A binder for this site on the FadR family transcriptional regulator from Enterobacteriaceae faced a mixed chemical problem. The largely helical surface set leucines and other nonpolar side chains beside charged and polar ones, and covering the former risked cutting the latter off from water. The structures and binding outcomes described here were computational predictions, and none came from an assay.

The target sequence was: MLIPEIKQERLYQKIANLIIKLINDNVFPPGSFLPPERELAKQLGVSRSSLREALIVLEISGWIIIQSGNGIIVSDNKHSPVDYTIEEILYVRDLVDSHCARLAALANNETIINKIELLHFRMENSIHENNVAEFYMLDKQFHLTISEASHNRVLLDMSRMLWEQRVNIPYAGLDKRSGDKNVLIKLNQQHKAIIEAIRAGNADNALQRALLHLKYVREIIGY

The starting binder, a 125-residue nanobody, was: QVQLQESGGGLVQPGGSLRLSCAASGFDLELYVFGWFRQAPGKEREFVAASREVFDTANYADSVKGRFTISTDNAKNTVYLQMNSLNSGDTAVYYCAAAFILPYDIDEPETYKYWGQGTQVTVSS

The two are predicted to dock like this:
Amino acid sequence: MLIPEIKQERLYQKIANLIIKLINDNVFPPGSFLPPERELAKQLGVSRSSLREALIVLEISGWIIIQSGNGIIVSDNKHSPVDYTIEEILYVRDLVDSHCARLAALANNETIINKIELLHFRMENSIHENNVAEFYMLDKQFHLTISEASHNRVLLDMSRMLWEQRVNIPYAGLDKRSGDKNVLIKLNQQHKAIIEAIRAGNADNALQRALLHLKYVREIIGY
Amino acid sequence: QVQLQESGGGLVQPGGSLRLSCAASGFDLELYVFGWFRQAPGKEREFVAASREVFDTANYADSVKGRFTISTDNAKNTVYLQMNSLNSGDTAVYYCAAAFILPYDIDEPETYKYWGQGTQVTVSS
């Protein structure tokens, strides 16, 4: 192909971005309830499954809180904007994620490694099903489980804090590039490479493969 | 300050085609549902078509389905109604309307807050 084709936003991305715009315009004020899922889907003229996909992305990104059996709440301003830049977050992720992978390889805990491999398999399946929101939900679990496998509770707590920041979820399917199937395939190939190093007990390889993965993440978001 | 202004109406023979335009000055097309309604003499205003530009979706009244196409041009902030295979039953004043993106009943005139002044379409032999 001589000229790259411009990628169209997926429907769930359009729905999520519209809801964000409505939140920012105070149509859905912080702390308020969204309309029930069935009603909101009807008002927007979209399928319930497409709306569900958007709602998952919005929750992962910190815009809403889905309460089982009790509705959907727009996140209130208790989450004051943290001054952390994405560059600051990714720099610390380099340090934390890479050393968590190194320590996981040294610990060689078969039970946790099997859990990490299951998450990778589920991410692979989500790519085949074209379910970007599920992919990024599993991606968070994947990295947090590697942090658990480090057997360092401080590193796990640091990883949790990094993932709880709104800025730290830039790929929750809201950016056009993060929803590209080729990007998801590449990310999950890198996940597999990290798992292989951890299972082999190759601590230096695990560290380096985690750093290479984050280098690709920077390339996707343009840092 | 928002304004809807229709154009493109006129006289057309049965089986002919016509394209109506609606300039949606001041509207953010992503935040509104745009509809076309029509009113024949002595009749109630009836739903023709509606679109959501943000989702690139459209709905049509059964009487025009397959013959009419609603579309938008975001660069020109304009909504179109392409009308093909026109018949005498299509003779009416056509109105462009806009409702905020969260309507309850897209085919009801009461849902729409903003209206154009209308453009006459006459189908005669």

Numbering ran sequentially along each chain and followed no antibody scheme. Of the binder's three recognition loops, CDR1 initially paired Asp28 and Glu30 with target Lys21, CDR2 laid Val54 and Phe55 against target Leu18, and CDR3 reached from target Leu22 to Gln43. Each step applied its changes to the current lead, the best design up to that point.

## Step 1: Leu31, Pro103 and Thr111

Leu31→Lys, Pro103→Val and Thr111→Lys were assessed together, and the binder was predicted to outperform the starting design. Lys31 kept leucine's packing against target Lys21 and added a salt bridge to target Asp25, as suited a hydrocarbon chain with a charged tip. This plausibly drove the gain, although it was not isolated. Val103 only grazed the target, position 111 made no steady contact, and Leu102 replaced Phe100 against target Leu22. All three changes were kept.

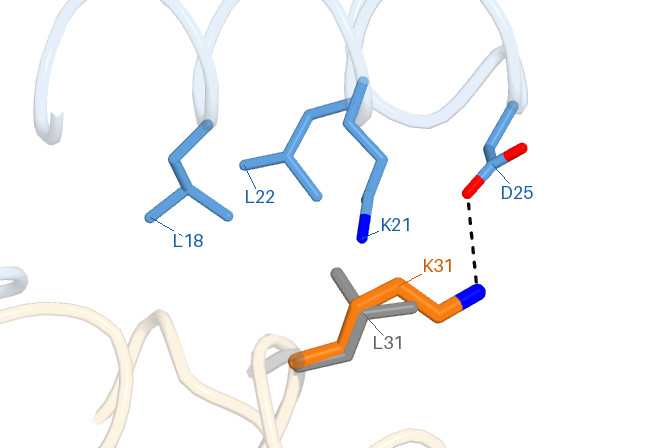
Leu31→Lys is shown near target Leu18, Lys21, Leu22 and Asp25, with the old side chain gray, the new one orange and target residues blue. Throughout, dashed lines are the polar contacts of just the one model drawn; the text goes by what most predictions agree on, which may be fewer bonds.

## Step 2: Ala99 and Glu108

When Ala99→Val and Glu108→Arg were modeled, the complex was stabilized relative to the current lead. Neither CDR3 position touched the target steadily before or after, so the contacts did not explain the improvement. Both changes were carried forward.

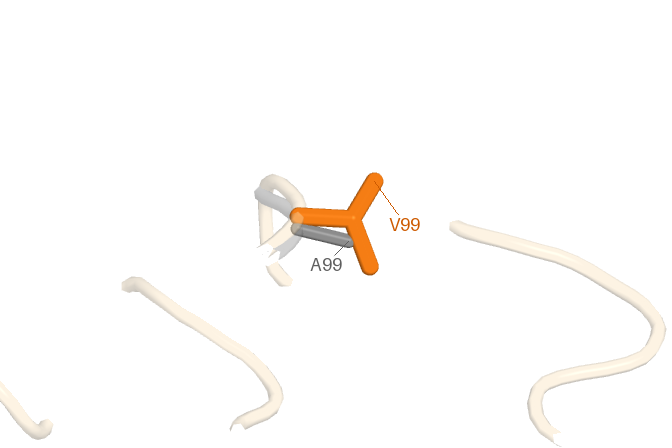
Ala99→Val is shown with no target residue near enough to draw.

## Step 3: Glu30 and Tyr104

In the presence of Glu30→Asp and Tyr104→Glu, predicted binding appeared essentially unaffected. The shorter Asp30 still formed a salt bridge with target Lys21. Glu104 preserved the packing against target Lys42 and Gln43, but exchanged tyrosine's hydrogen bond to target Glu39 for a close approach of like charges. Neither change was adopted.

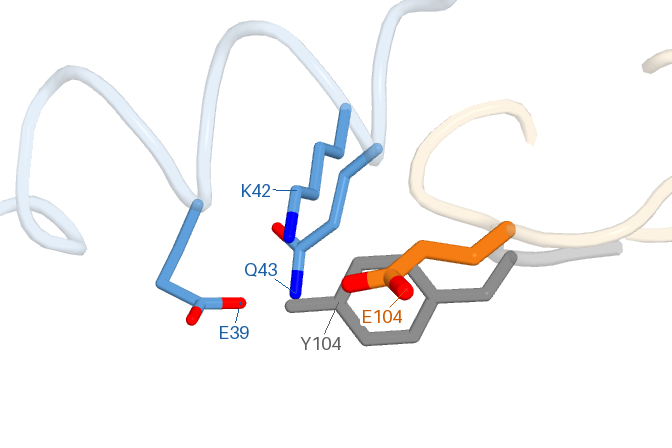
Tyr104→Glu is shown beside target Glu39, Lys42 and Gln43.

## Step 4: Ile101 and Tyr104

With Ile101→Ser and Tyr104→Asn, the binder was predicted to fall far short of the current lead. It could not be placed reliably, so its new contacts were unknown. Ile101 had rested on target Leu18, which a small polar serine would probably cover poorly, while asparagine may have lacked tyrosine's reach toward target Glu39. Both were discarded.

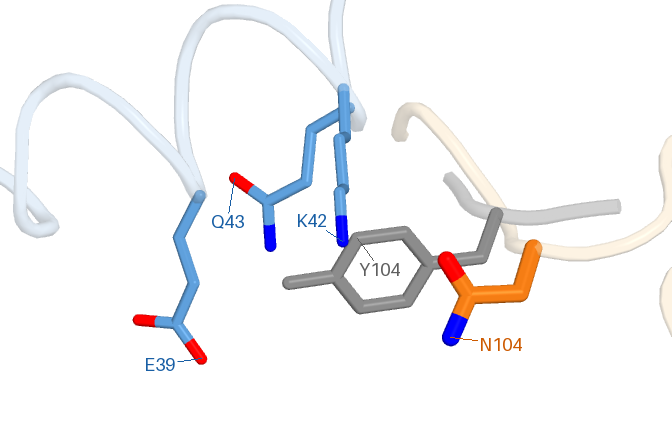
Tyr104→Asn is laid onto the earlier design's pose near target Glu39, Lys42 and Gln43.

## Step 5: Val54, Ile101 and Leu102

When Val54→Ala, Ile101→Leu and Leu102→Met were modeled, the complex was greatly destabilized, and the set was rejected. Val54 and Ile101 had shared target Leu18, while Leu102 had nestled among target Leu22, Phe28, Gln43 and Leu44. No dependable arrangement emerged even though every replacement was nonpolar, suggesting that size and shape also mattered.

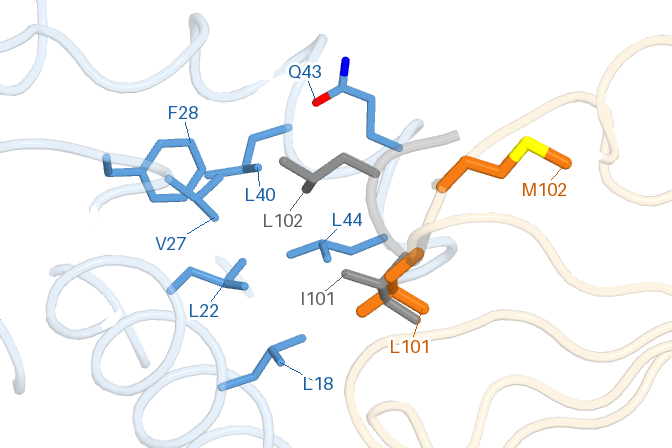
Leu102→Met and Ile101→Leu are superimposed on the earlier pose among target residues including Leu18, Leu22, Phe28 and Leu44.

## Step 6: Leu102 and Tyr104

With Leu102→Tyr and Tyr104→Trp present, predicted binding appeared sharply diminished, and the current lead stood. The binder's placement was uncertain. Tyrosine may have forced too much bulk, along with a hydroxyl, into leucine's mostly nonpolar niche, or tryptophan may have fitted poorly against target Lys42 and Gln43.

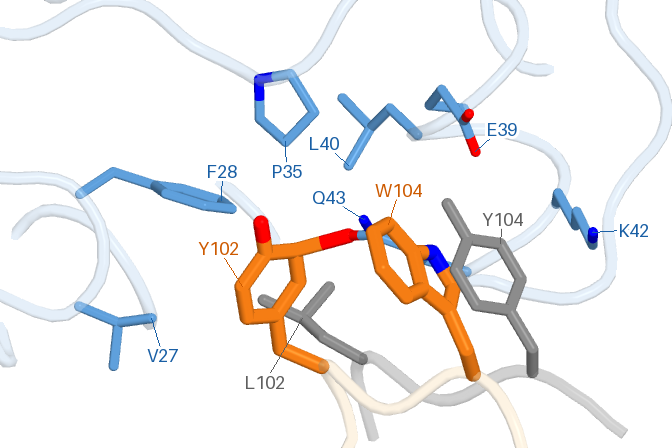
Leu102→Tyr and Tyr104→Trp are shown with target residues including Phe28, Glu39, Lys42 and Gln43.

## Step 7: Glu53 and Tyr104

Glu53→Pro and Tyr104→Glu were assessed, and the binder was predicted to surpass the current lead. Glu104 again lost the hydrogen bond to target Glu39 and still lay against target Lys42 and Gln43, this time without the close like charge. Position 53 made no steady contact in either form. Because Glu104 had brought no gain alongside Asp30, proline may have helped by stiffening CDR2, though it was never tested alone. Both changes were retained.

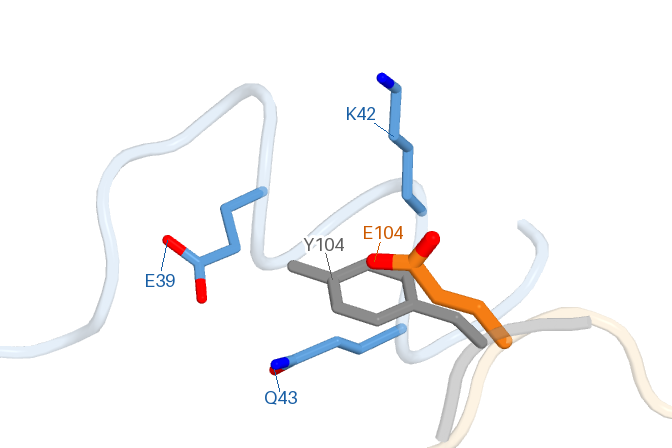
Tyr104→Glu is drawn with target Glu39, Lys42 and Gln43.

## Step 8: Lys31 and Phe100

When Lys31→Leu and Phe100→Leu were modeled, the complex was destabilized. Leu31 touched target Lys21 and Leu22 but gave up the salt bridge to target Asp25. Phe100, which in the current lead covered target Leu22 and Val27, gave way to a leucine that merely brushed the latter. These losses apparently outweighed new packing, including that of Ile101 on target Leu44, and the pair was dropped.

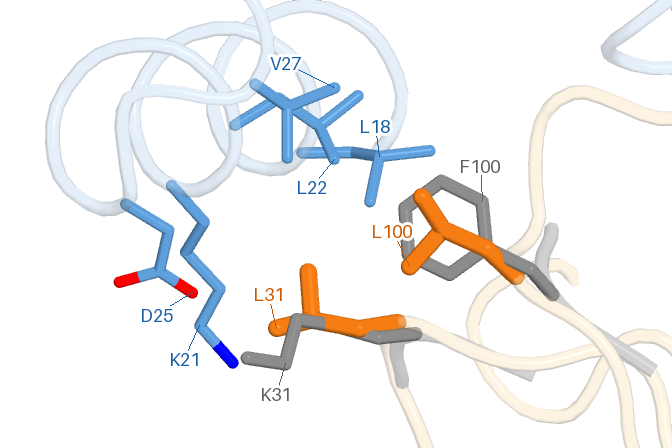
Lys31→Leu and Phe100→Leu are shown near target Leu18, Lys21, Leu22, Asp25 and Val27.

## Step 9: Glu30, Val54 and Ile101

In the presence of Glu30→Ala, Val54→Gly and Ile101→Met, computed binding appeared much weaker, and none was kept. Without a trustworthy pose, the causes could only be inferred. Alanine removed a charged partner of target Lys21, glycine removed a side chain from against target Leu18, and flexible methionine replaced the branched isoleucine on that same leucine.

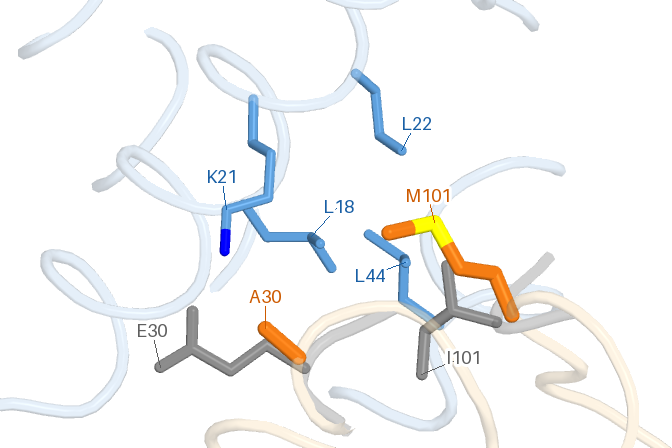
Ile101→Met and Glu30→Ala are laid onto the earlier pose beside target Leu18, Lys21, Leu22 and Leu44.

## Step 10: Ile101 and Val103

Assessed with Ile101→Leu and Val103→Ser, the binder was predicted to underperform the current lead by a wide margin. Leu101 kept target Leu18 and also reached Leu44, and binder Arg52 gained a hydrogen bond to the backbone of target Gln43. However, Val103 had by now formed a backbone-to-backbone hydrogen bond with that glutamine, which Ser103 scarcely touched, and Phe100 left target Leu22. CDR3 may have been less well seated, and both changes were set aside.

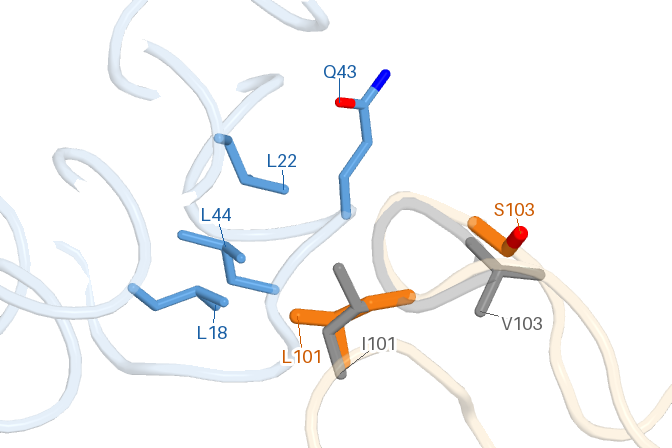
Ile101→Leu and Val103→Ser are shown with target Leu18, Leu22, Gln43 and Leu44.

## Step 11: Phe100 and Leu102

When Phe100→Ile and Leu102→Phe were modeled, the complex was strongly destabilized. Ile100 lost both target Leu22 and Val27. Phe102 kept leucine's partners and added target Leu40, while binder Lys31, Arg52 and Ile101 also gained contacts. These additions apparently failed to offset the missing ring at 100 or possible crowding at 102, and the variant was rejected.

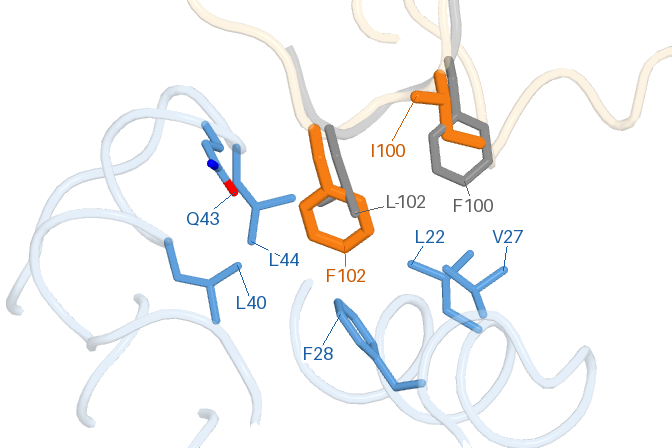
Leu102→Phe and Phe100→Ile are shown among target residues including Leu22, Val27, Phe28 and Leu40.

## Step 12: Phe100 and Glu104

With Phe100→Leu and Glu104→Phe in place, predicted binding appeared diminished. Leu100 held target Val27 but not Leu22, while Phe104 extended its packing to target Glu39. Binder Arg52 and Ile101 gained contacts, but Val54 left target Leu18 and Val103 lost its backbone hydrogen bond. As in step 8, leucine seemed an incomplete substitute for the ring at 100, and neither change was kept.

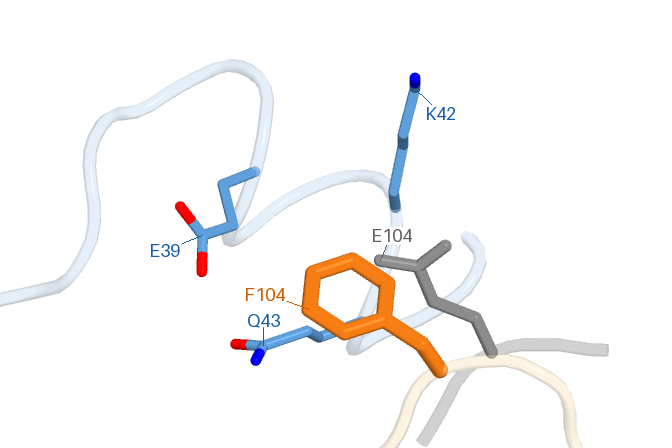
Glu104→Phe is shown beside target Glu39, Lys42 and Gln43.

## Step 13: Phe100 and Val103

Phe100→Tyr and Val103→Pro were assessed, and the binder was predicted to trail far behind the current lead, which was retained. No reliable pose was found. Tyrosine may have brought a hydroxyl against nonpolar target Leu22 and Val27, and proline may have disturbed the backbone bond to target Gln43. The starting design had accommodated Pro103, however, so proline was not inherently incompatible with the site.

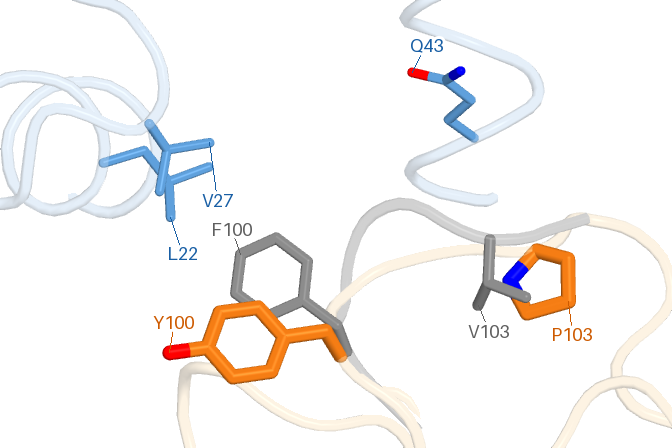
Phe100→Tyr and Val103→Pro are superimposed on the earlier pose near target Leu22, Val27 and Gln43.

## Step 14: Lys31, Arg52 and Val54

When Lys31→Tyr, Arg52→Val and Val54→Trp were modeled, the complex was severely destabilized and its geometry became uncertain. Tyrosine could not reproduce the salt bridge to target Asp25, nor could valine's side chain replace arginine's hydrogen bond to the backbone of target Leu44. Tryptophan may also have crowded target Leu18. All three were abandoned.

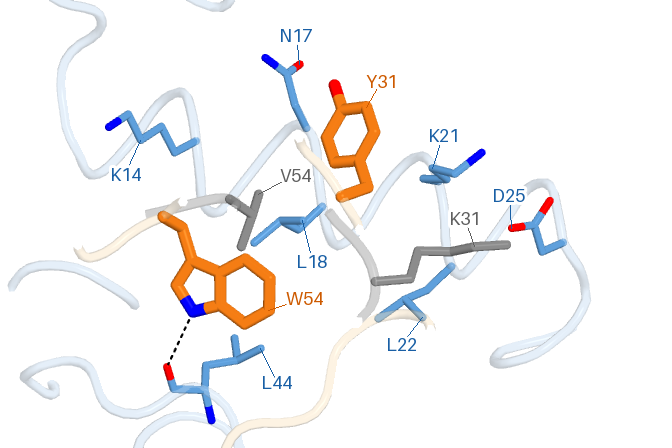
Lys31→Tyr and Val54→Trp are shown with target residues including Leu18, Lys21, Asp25 and Leu44.

## Step 15: Glu30 and Arg52

In the presence of Glu30→Trp and Arg52→Lys, computed binding appeared reduced. Trp30 spread over target Lys14, Asn17, Leu18 and Lys21 at the cost of a salt bridge. Lys52 still bonded to the backbone of target Leu44 but no longer packed against it. Binder Lys31, Phe55 and Val103 also lost contacts, suggesting that the surrounding fit had loosened, and the pair was discarded.

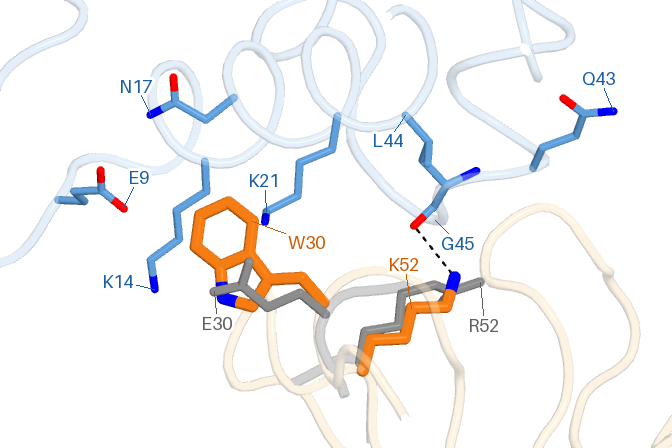
Glu30→Trp and Arg52→Lys are shown near target residues including Lys14, Asn17, Lys21 and Leu44.

## Step 16: Asp28 and Arg52

Assessed with Asp28→Asn and Arg52→Lys, the binder was predicted to perform far below the current lead. Neutral Asn28 lost the salt bridge to target Lys21 and found no other steady partner. Lys52 kept arginine's contacts and added a hydrogen bond to the backbone of target Gln43, while binder Lys31, Val54 and Val103 lost contacts. The missing charge was a plausible cause, although Lys52 had also featured in the previous setback. Neither change was adopted.

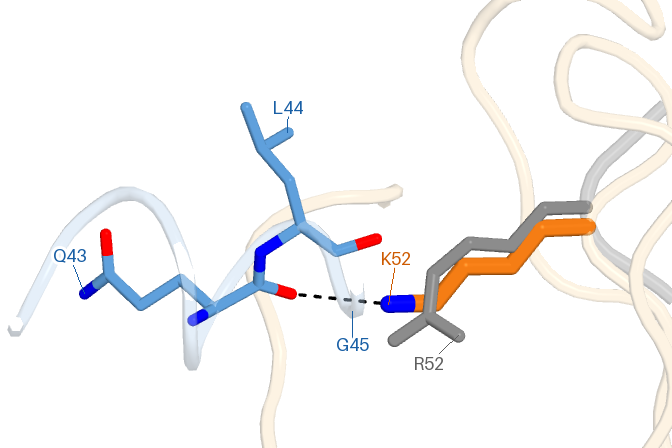
Arg52→Lys is shown beside target Gln43, Leu44 and Gly45.

## The resulting design and the preferences of the site

The best design was that of step 7, predicted to bind far better than the start. It carried Leu31→Lys, Glu53→Pro, Ala99→Val, Pro103→Val, Tyr104→Glu, Glu108→Arg and Thr111→Lys.

Its sequence was: QVQLQESGGGLVQPGGSLRLSCAASGFDLEKYVFGWFRQAPGKEREFVAASRPVFDTANYADSVKGRFTISTDNAKNTVYLQMNSLNSGDTAVYYCAAVFILVEDIDRPEKYKYWGQGTQVTVSS

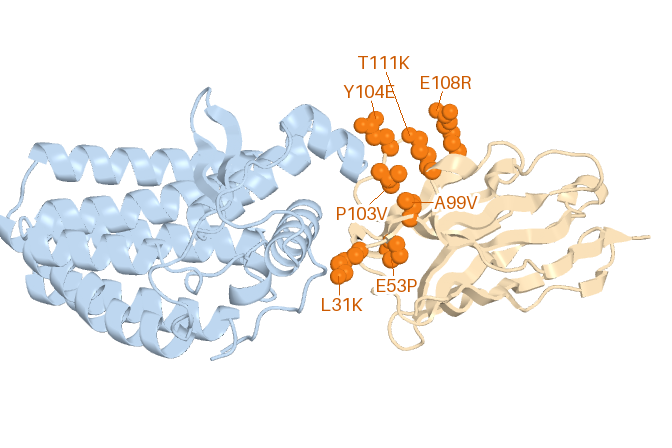
The final complex is shown with the target pale blue, the binder pale orange and the side chains that differ from the start as orange spheres.

The predictions favored a closely fitted nonpolar center, with the binder's branched Val54 and Ile101 on target Leu18, the Phe100 ring across target Leu22 and Val27, and Leu102 among target Leu22, Phe28 and Leu44. Binder Phe55, never varied, covered a broad patch that included target Leu11, Ile15 and Val46.

Around that center they favored complementary polar groups: acids at binder positions 28 and 30 for target Lys21, lysine at 31 for target Asp25, and hydrogen bonds from Arg52 and the Val103 backbone to the target's main chain. Position 104 accepted tyrosine or glutamate, and changes outside the contact surface could also help.

Because changes always came in groups, these preferences remained inferences. The predictions argued against removing the CDR1 charges, replacing Arg52, or altering the size, branching or polarity of binder residues 54 and 100 to 102, even where a replacement touched more of the target.